# Side-chain replacements in a minibinder against a pyridoxamine 5'-phosphate oxidase N-terminal domain-containing protein

Target sequence: MATWREFEDEAPELAAEVKRRFQLHESHVLATLRRDGAPRVSGSEVAFHDPDLVFGSMPDARKADDLRRDGRCAIHAHPADGDAKVAGVARELTDPAARAAAGAEPAGEDYAFRLDLTDAVLTTVDQERQLLIVQLWQPGRGVRITERH

Starting minibinder, 85 residues: SLKDYAIKKLQRLLERFKGNKKIVDTLKEGIEKSRKVPDVALPAIASEMIARIKALMAAGEGDPNQLKQAYDALKSLRSKLLFPD

Predicted complex (target, then binder):
């Protein structure tokens, strides 16, 4: 697993484009796991506080209960702008200094998480060749490019 | 309630930025407006405060570090108000 900065270091062009798409809109789709393993989708913003991609919730939010039980999650950038997404494990930030570094209240009641990334995916259209270009990054494995018709 | 949450957060920001008159004035107005609207309108009140802080940043009015911190805090609050679940 990797931090956002480690993703940027390993795949700077892909990370820049994924970040740009996340920054086009404030709201994104967060996928978490319910207690029985069924999927949940929720609205979420993300923030980039080097070295981390961070996100949070109000106290008692269902998505936060999910993540505190099983941190596996994925975040899809706002769907109107294409197909950029990240996945990994949410790590709760509880230390006041770590929370402050991530832009949260040091001792506030909100939950704060950083994402330990397992993968990132960007899908784009090559208009000239009339095909999809799928770029997959995984920590320590570089970027794999697949073309689809 | 979502209104109680919003007002509590804004009051903490008011204390945090109490030495910055322009930020304080923005937050005080936002608190008063928040008391008068239904919960569904709270994100719009946050958007108004964000826009005022952004305008101050663009005009170079005041401490840019404090303005950026207030801007980021208000955006975070708006996110919580939009997605409380």
């Amino acid at each position: 697993m990797a931090t956002w900065r480690e993703f940027e270091d390993e795949a700077p062009e892909l990370a820049a484009e994924v970040k740009r798409r996340f920054q086009l809109h404030e709201s994104h789709v967060l996928a978490t796991l319910r207690r029985d393993g069924a999927p949940r989708v929720s609205g979420s913003e993300v923030a980039f506080h080097d070295p981390d991609l961070v996100f949070g919730s109000m106290p008692d939010a269902r998505k936060a209960d999910d993540l505190r039980r099983d941190g596996r999650c994925a975040i899809h950038a706002h769907p109107a702008d294409g197909d950029a997404k990240v996945a990994g494990v949410a790590r709760e930030l509880t230390d006041p200094a770590a929370r402050a570094a991530a832009g949260a209240e040091p001792a506030g009641e909100d939950y704060a998480f950083r994402l330990d990334l397992t993968d990132a995916v960007l899908t784009t259209v090559d208009q000239e060749r009339q095909l999809l270009i799928v770029q997959l990054w995984q920590p320590g494995r570089g970027v794999r490019i697949t073309e689809r018709h | 309630s979502l209104k109680d949450y919003a007002i509590k957060k804004l009051q903490r920001l008011l204390e945090r930025f109490k030495g910055n008159k322009k930020i304080v004035d923005t937050l005080k107005e936002g608190i008063e407006k928040s008391r008068k609207v239904p919960d569904v309108a709270l994100p719009a009140i946050a958007s108004e405060m964000i826009a005022r802080i952004k305008a101050l940043m663009a005009a170079g009015e005041g401490d840019p570090n404090q303005l950026k911190q207030a801007y980021d805090a208000l955006k975070s609050l708006r996110s919580k108000l939009l997605f409380p679940d």

The site on this pyridoxamine 5'-phosphate oxidase N-terminal domain-containing protein was largely made of loops and strands. Binder helix 1 presented K9 and R12 to an acidic target loop carrying E105, E109 and D110, while binder L2 and Y5 rested against target M58. From helix 4, binder R78 paired with target E26, and binder K80 lay across target G56, S57, M58 and D110. In the binder's C-terminal tail, F83 sat against target S27, G43 and S44, and D85 met target R62.

Nothing was measured at the bench: all structures and effects on binding here are computed predictions.

## Y5W+D85Y

Y5W+D85Y likely made the binder much looser than the starting design, the first running best. Binder Y5 had leaned on target M58 and hydrogen-bonded to D110, while binder D85 had shared a backbone hydrogen bond with target R62. The variant could not be placed reliably on the target. Tryptophan lacks tyrosine's hydroxyl, and tyrosine removes a negative side chain beside an arginine, so either replacement could have been responsible.

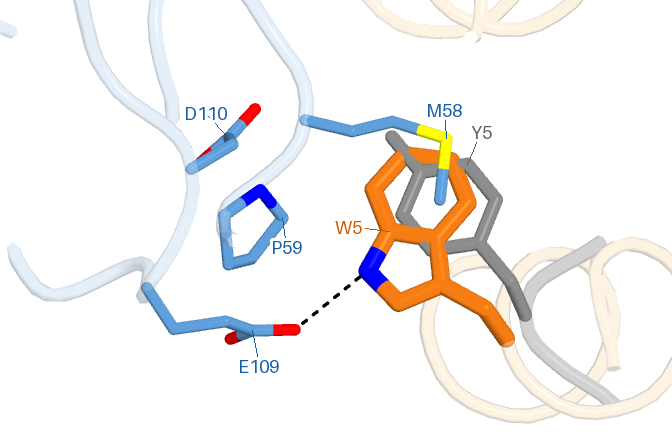
Y5W near target M58, P59, E109 and D110, with the old side chain gray, the new one orange and target residues blue. Throughout, dashed lines are the polar contacts of just the one model drawn; the discussion ignores those that don't recur across predictions.

## P84Y

Introduced into this binder, P84Y was a large predicted setback for binding. Binder P84 had only grazed target M58 and A61, yet tyrosine left the complex without a trustworthy arrangement. Such light contacts hardly explain the loss; perhaps proline's constrained backbone had held the tail in shape.

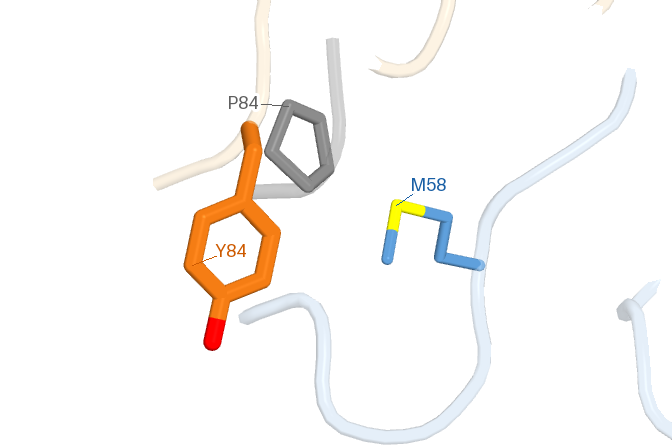
P84Y beside target M58.

## K9G

The K9G variant looked, by prediction, like a worse binder than the running best. Binder K9 had formed salt bridges with target E105, E109 and D110, whereas glycine only brushed E105. Binder K80 gained a bridge to target D110, but the binder's Y5, R12 and D85 each lost a polar interaction. Removing a charge from this acidic cluster, and putting flexible glycine in a helix, probably unsettled the wider interface.

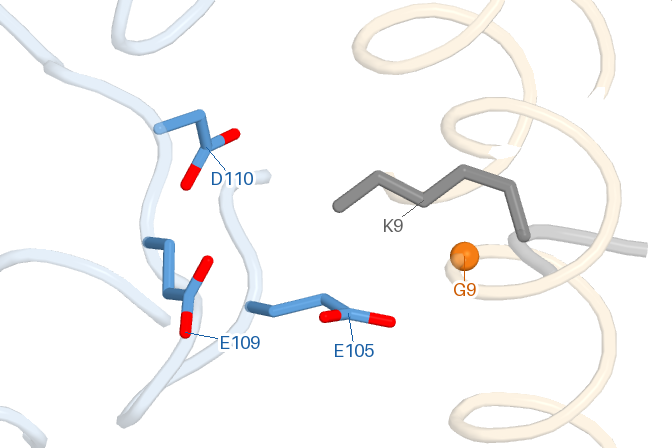
K9G facing target E105, E109 and D110.

## K8R+K80F

K8R+K80F likely tightened binding, and this design became the running best. Binder K8 had scarcely reached target E109, but arginine formed a salt bridge with it. Binder K9 gave up its own bridge to that glutamate, and binder R12 settled against it. Binder F80 covered the same target residues as the lysine had: G56, S57, M58 and D110. Arginine's reach and a ring's fit against backbone and methionine are both plausible gains, though their shares could not be separated.

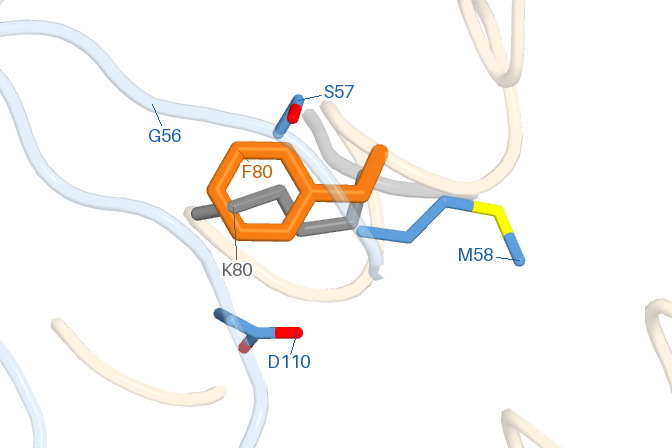
K80F against target G56, S57, M58 and D110.

## R8L

On this background, R8L was a severe setback for predicted binding. Leucine could not reproduce the salt bridge from binder R8 to target E109, and no dependable binding mode emerged. The position appeared to need a long, positive side chain.

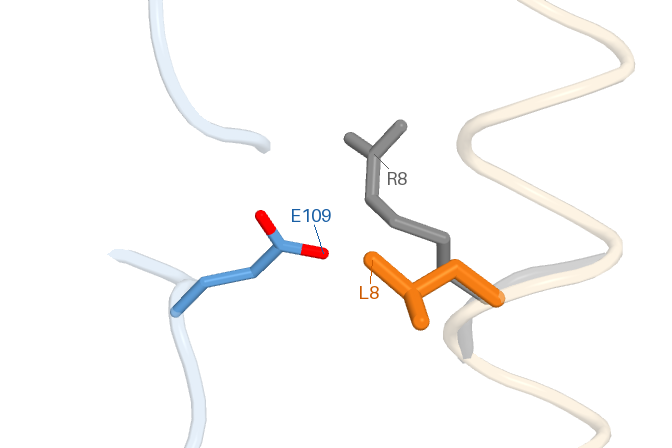
R8L near target E109, with the variant laid onto the earlier design's pose.

## F83H

The F83H variant was modelled as a better binder and took over as the running best. Histidine preserved binder F83's packing against target G43 and S44 and its backbone hydrogen bond to target K63. It also turned simple contact with target S27 into a hydrogen bond. A flat ring with polar nitrogens evidently suited this serine-lined spot.

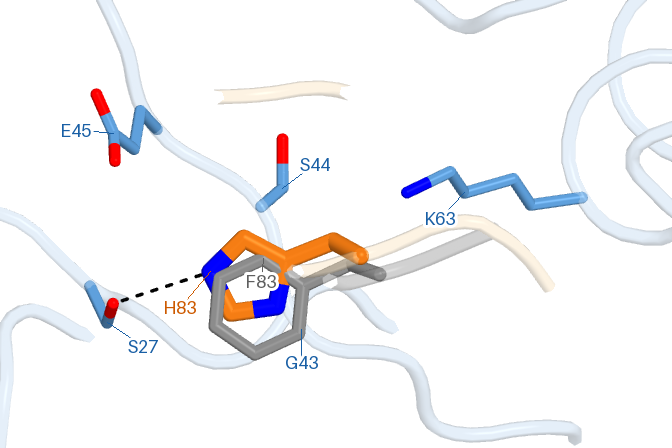
F83H among target S27, G43, S44, E45 and K63.

## R12I+R16L

R12I+R16L likely left the binder far looser than the running best. Binder R12 had bridged target E105 and E109, and binder R16 had skimmed target E105 and P106. Neither hydrophobic replacement kept a persistent contact. The lost salt bridges are the more obvious cause, although neither replacement was tried alone.

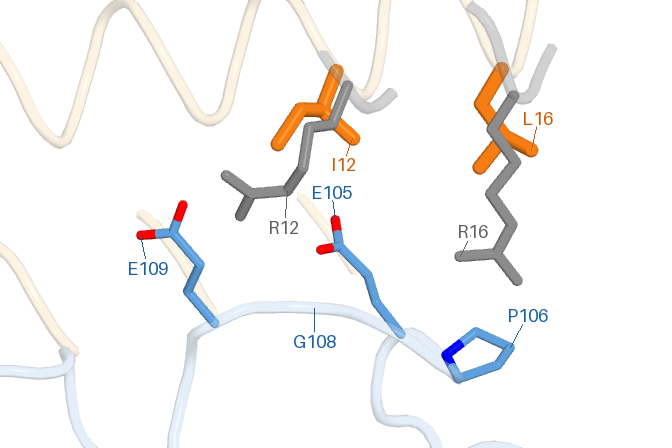
R12I+R16L opposite target E105, P106, G108 and E109.

## L13M+D72E

L13M+D72E was predicted to be neutral for binding and was not kept. Binder L13 had rested on target E105, a contact methionine did not maintain. Binder D72 had been marginally in touch with target H49 and G103, and the longer glutamate lay against H49. Either the two effects cancelled or both were minor.

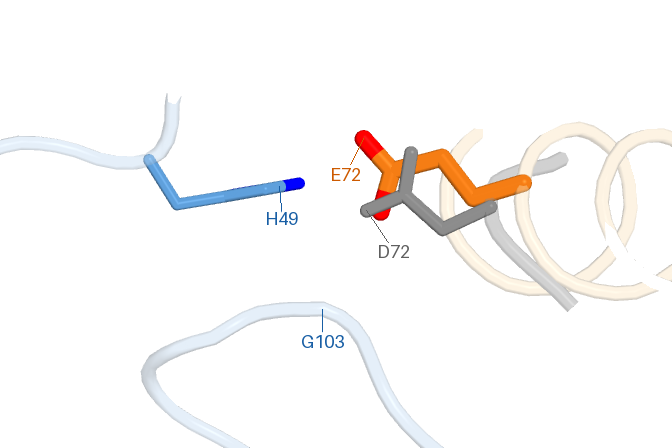
D72E near target H49 and G103.

## K9R+P84A

The K9R+P84A variant looked like a much worse binder than the running best in the model. Binder R9 retained the lysine's bridges to target E105 and D110, and binder A84 still grazed target M58, though no longer A61. Binder S79 gained a hydrogen bond to target E45 as binder R78 lost its bridge there, and binder Y5 picked up packing against target E109 as binder R12 lost it. These exchanges do not explain so large a drop. Both designs lacking the proline fared badly, which hinted at a role in tail geometry without clearing K9R.

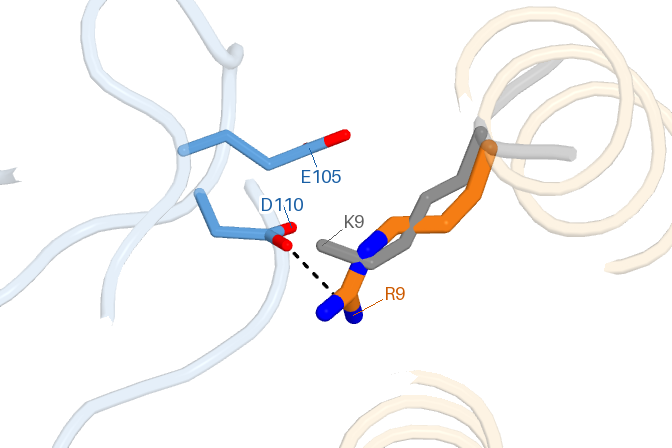
K9R with target E105 and D110.

## L13V+L82I

L13V+L82I likely gave a tighter binder, and both replacements were carried forward. Binder V13 made less contact with target E105 than leucine had, and binder I82 remained at the fringe of target E45. The gains appeared elsewhere: binder R12 now lay against target G108, and binder R16 against target P106. The pair may have let helix 1 sit more closely along the loop, but neither could be credited individually.

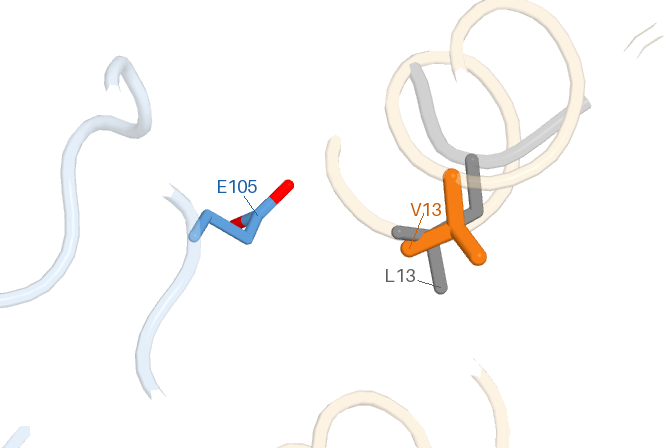
L13V beside target E105.

## H83K

Introduced into the running best, H83K was a major predicted setback. Binder H83 had hydrogen-bonded to target S27 and fitted against G43 and S44; with lysine, the binder's placement became uncertain. Polarity alone seemed insufficient. Phenylalanine and histidine both offer a ring, whereas lysine is flexible and may have brought an unwelcome charge near target K63.

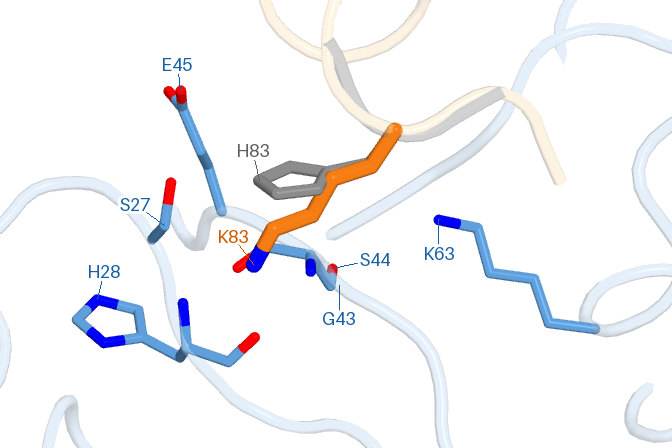
H83K near target S27, H28, G43, S44, E45 and K63, with the variant laid onto the earlier design's pose.

## K68I

The K68I variant looked neither better nor worse in predicted binding, so the running best stood. Binder K68 had made only glancing contact with target H49, and isoleucine made no lasting contact. There was apparently little to lose at this edge.

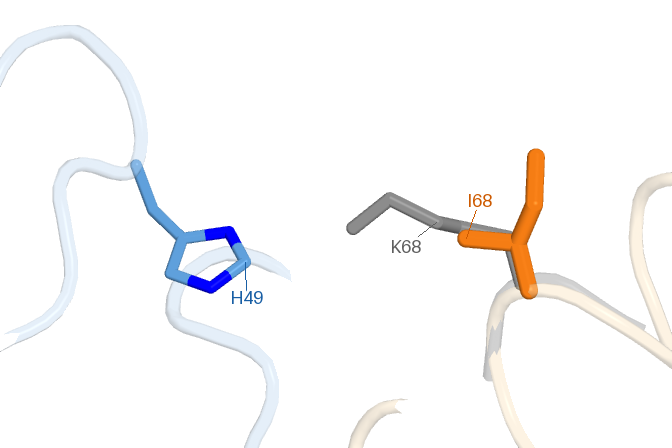
K68I near target H49.

## R8N+K75H

R8N+K75H likely loosened binding greatly. Binder N8 fell out of contact with target E109, and binder H75 exchanged the lysine's salt bridge to target E26 for faint contacts with E26 and E45. Binder R12 also left target G108. Both replacements are shorter and largely uncharged, so the design probably lost electrostatic support on both helices. This agreed with R8L but did not isolate position 75.

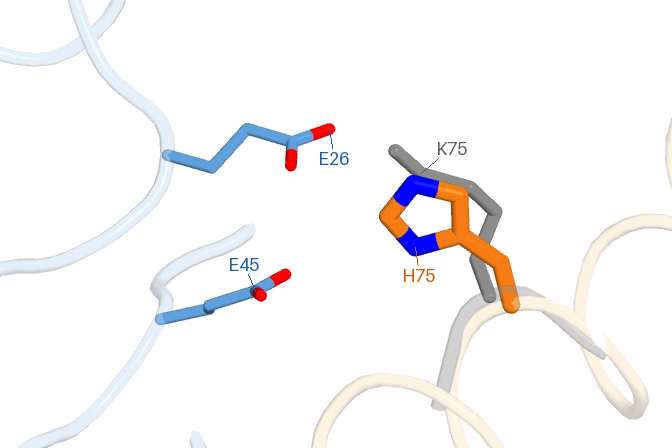
K75H near target E26 and E45.

## R78N+S79K

R78N+S79K was a large setback for computed binding. Binder R78 had bridged target E26 and E45, while asparagine held on to neither. Binder K79 lay against target E45 much as serine had, without forming a salt bridge, and binder R16 lost target P106. Moving the positive charge along by one residue apparently could not substitute for the arginine, though the bulkier lysine may have done harm of its own.

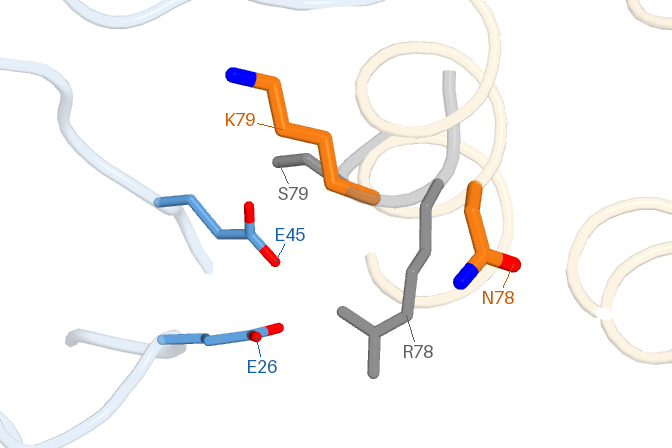
R78N+S79K facing target E26 and E45.

## Y5L

The Y5L variant was predicted to bind far worse than the running best. Leucine kept binder Y5's contacts with target M58 and P59 but lost both the packing and the hydrogen bond to target D110. Binder L2 also came away from target M58. Hydrophobic bulk seemed inadequate without tyrosine's ring and hydroxyl, a reading consistent with the earlier design containing Y5W.

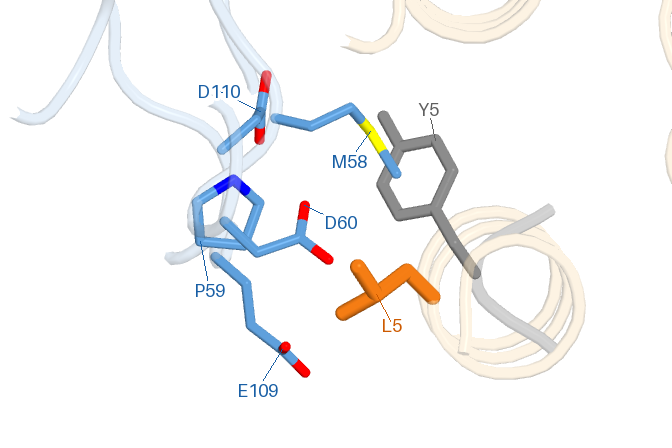
Y5L among target M58, P59, D60, E109 and D110.

## I82L+H83F

I82L+H83F, which restored two starting residues, likely made the binder looser than the running best. Binder residue 82 stayed just within reach of target E45. Binder F83 kept the ring packing and the backbone bond to target K63 but could not hydrogen-bond to target S27. That loss mirrored the gain from F83H alone, although I82L may have contributed.

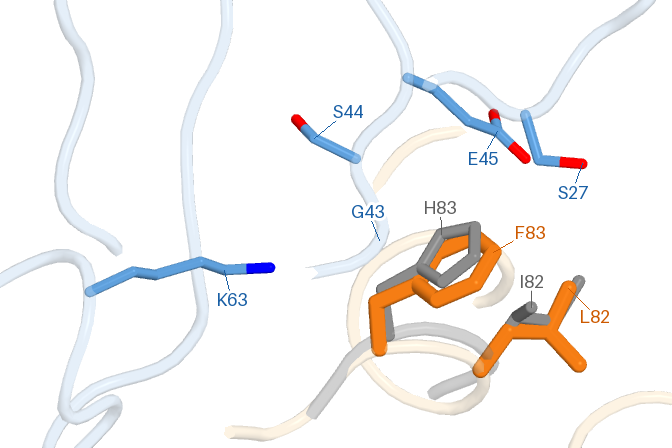
I82L+H83F near target S27, G43, S44, E45 and K63.

## R16Y+K68M

R16Y+K68M was a setback for predicted binding. Binder Y16 rested against target E105, whereas arginine had lain on P106, and binder M68 lost the light contact with target H49. Because K68I had been neutral, suspicion fell on R16Y, which removed a positive charge beside the acidic loop, but this remained an inference.

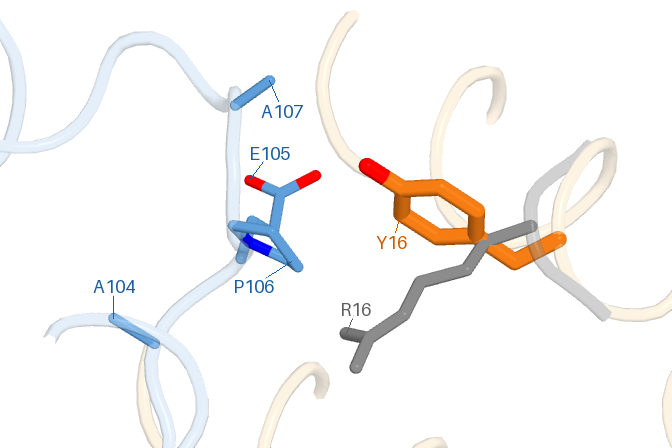
R16Y alongside target A104, E105, P106 and A107.

## What this target wants from a binder

The best design overall carried K8R+L13V+K80F+L82I+F83H. It was predicted to bind far better than the start, with a confidently modelled interface.

Final sequence: SLKDYAIRKLQRVLERFKGNKKIVDTLKEGIEKSRKVPDVALPAIASEMIARIKALMAAGEGDPNQLKQAYDALKSLRSFLIHPD

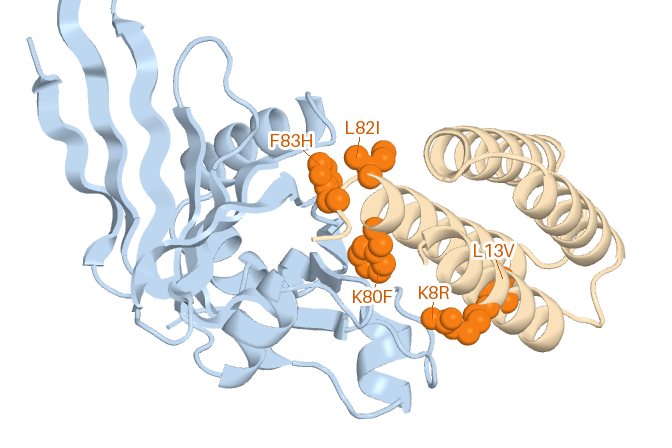
The final complex, with the target pale blue, the binder pale orange and side chains that differ from the start as orange spheres.

The predictions favored long, positive side chains facing both acidic patches. Binder R8, K9 and R12 served target E105, E109 and D110, with binder R16 alongside on target P106, while binder K75 and R78 served target E26 and, for R78, E45. Every design that removed one of these charges fared worse, though several carried a second replacement.

The predictions also favored three rings on the binder: tyrosine at 5, spanning target M58 and D110; phenylalanine at 80, over target G56 to M58, supported only in combination with K8R; and histidine at 83, hydrogen-bonding to target S27. Binder V13 and I82 were favored as a pair, and position 68 tolerated isoleucine. The changes to avoid, on these predictions, were uncharged residues opposite the target's acidic side chains, non-aromatic residues at binder positions 5 and 83, and probably any loss of binder P84.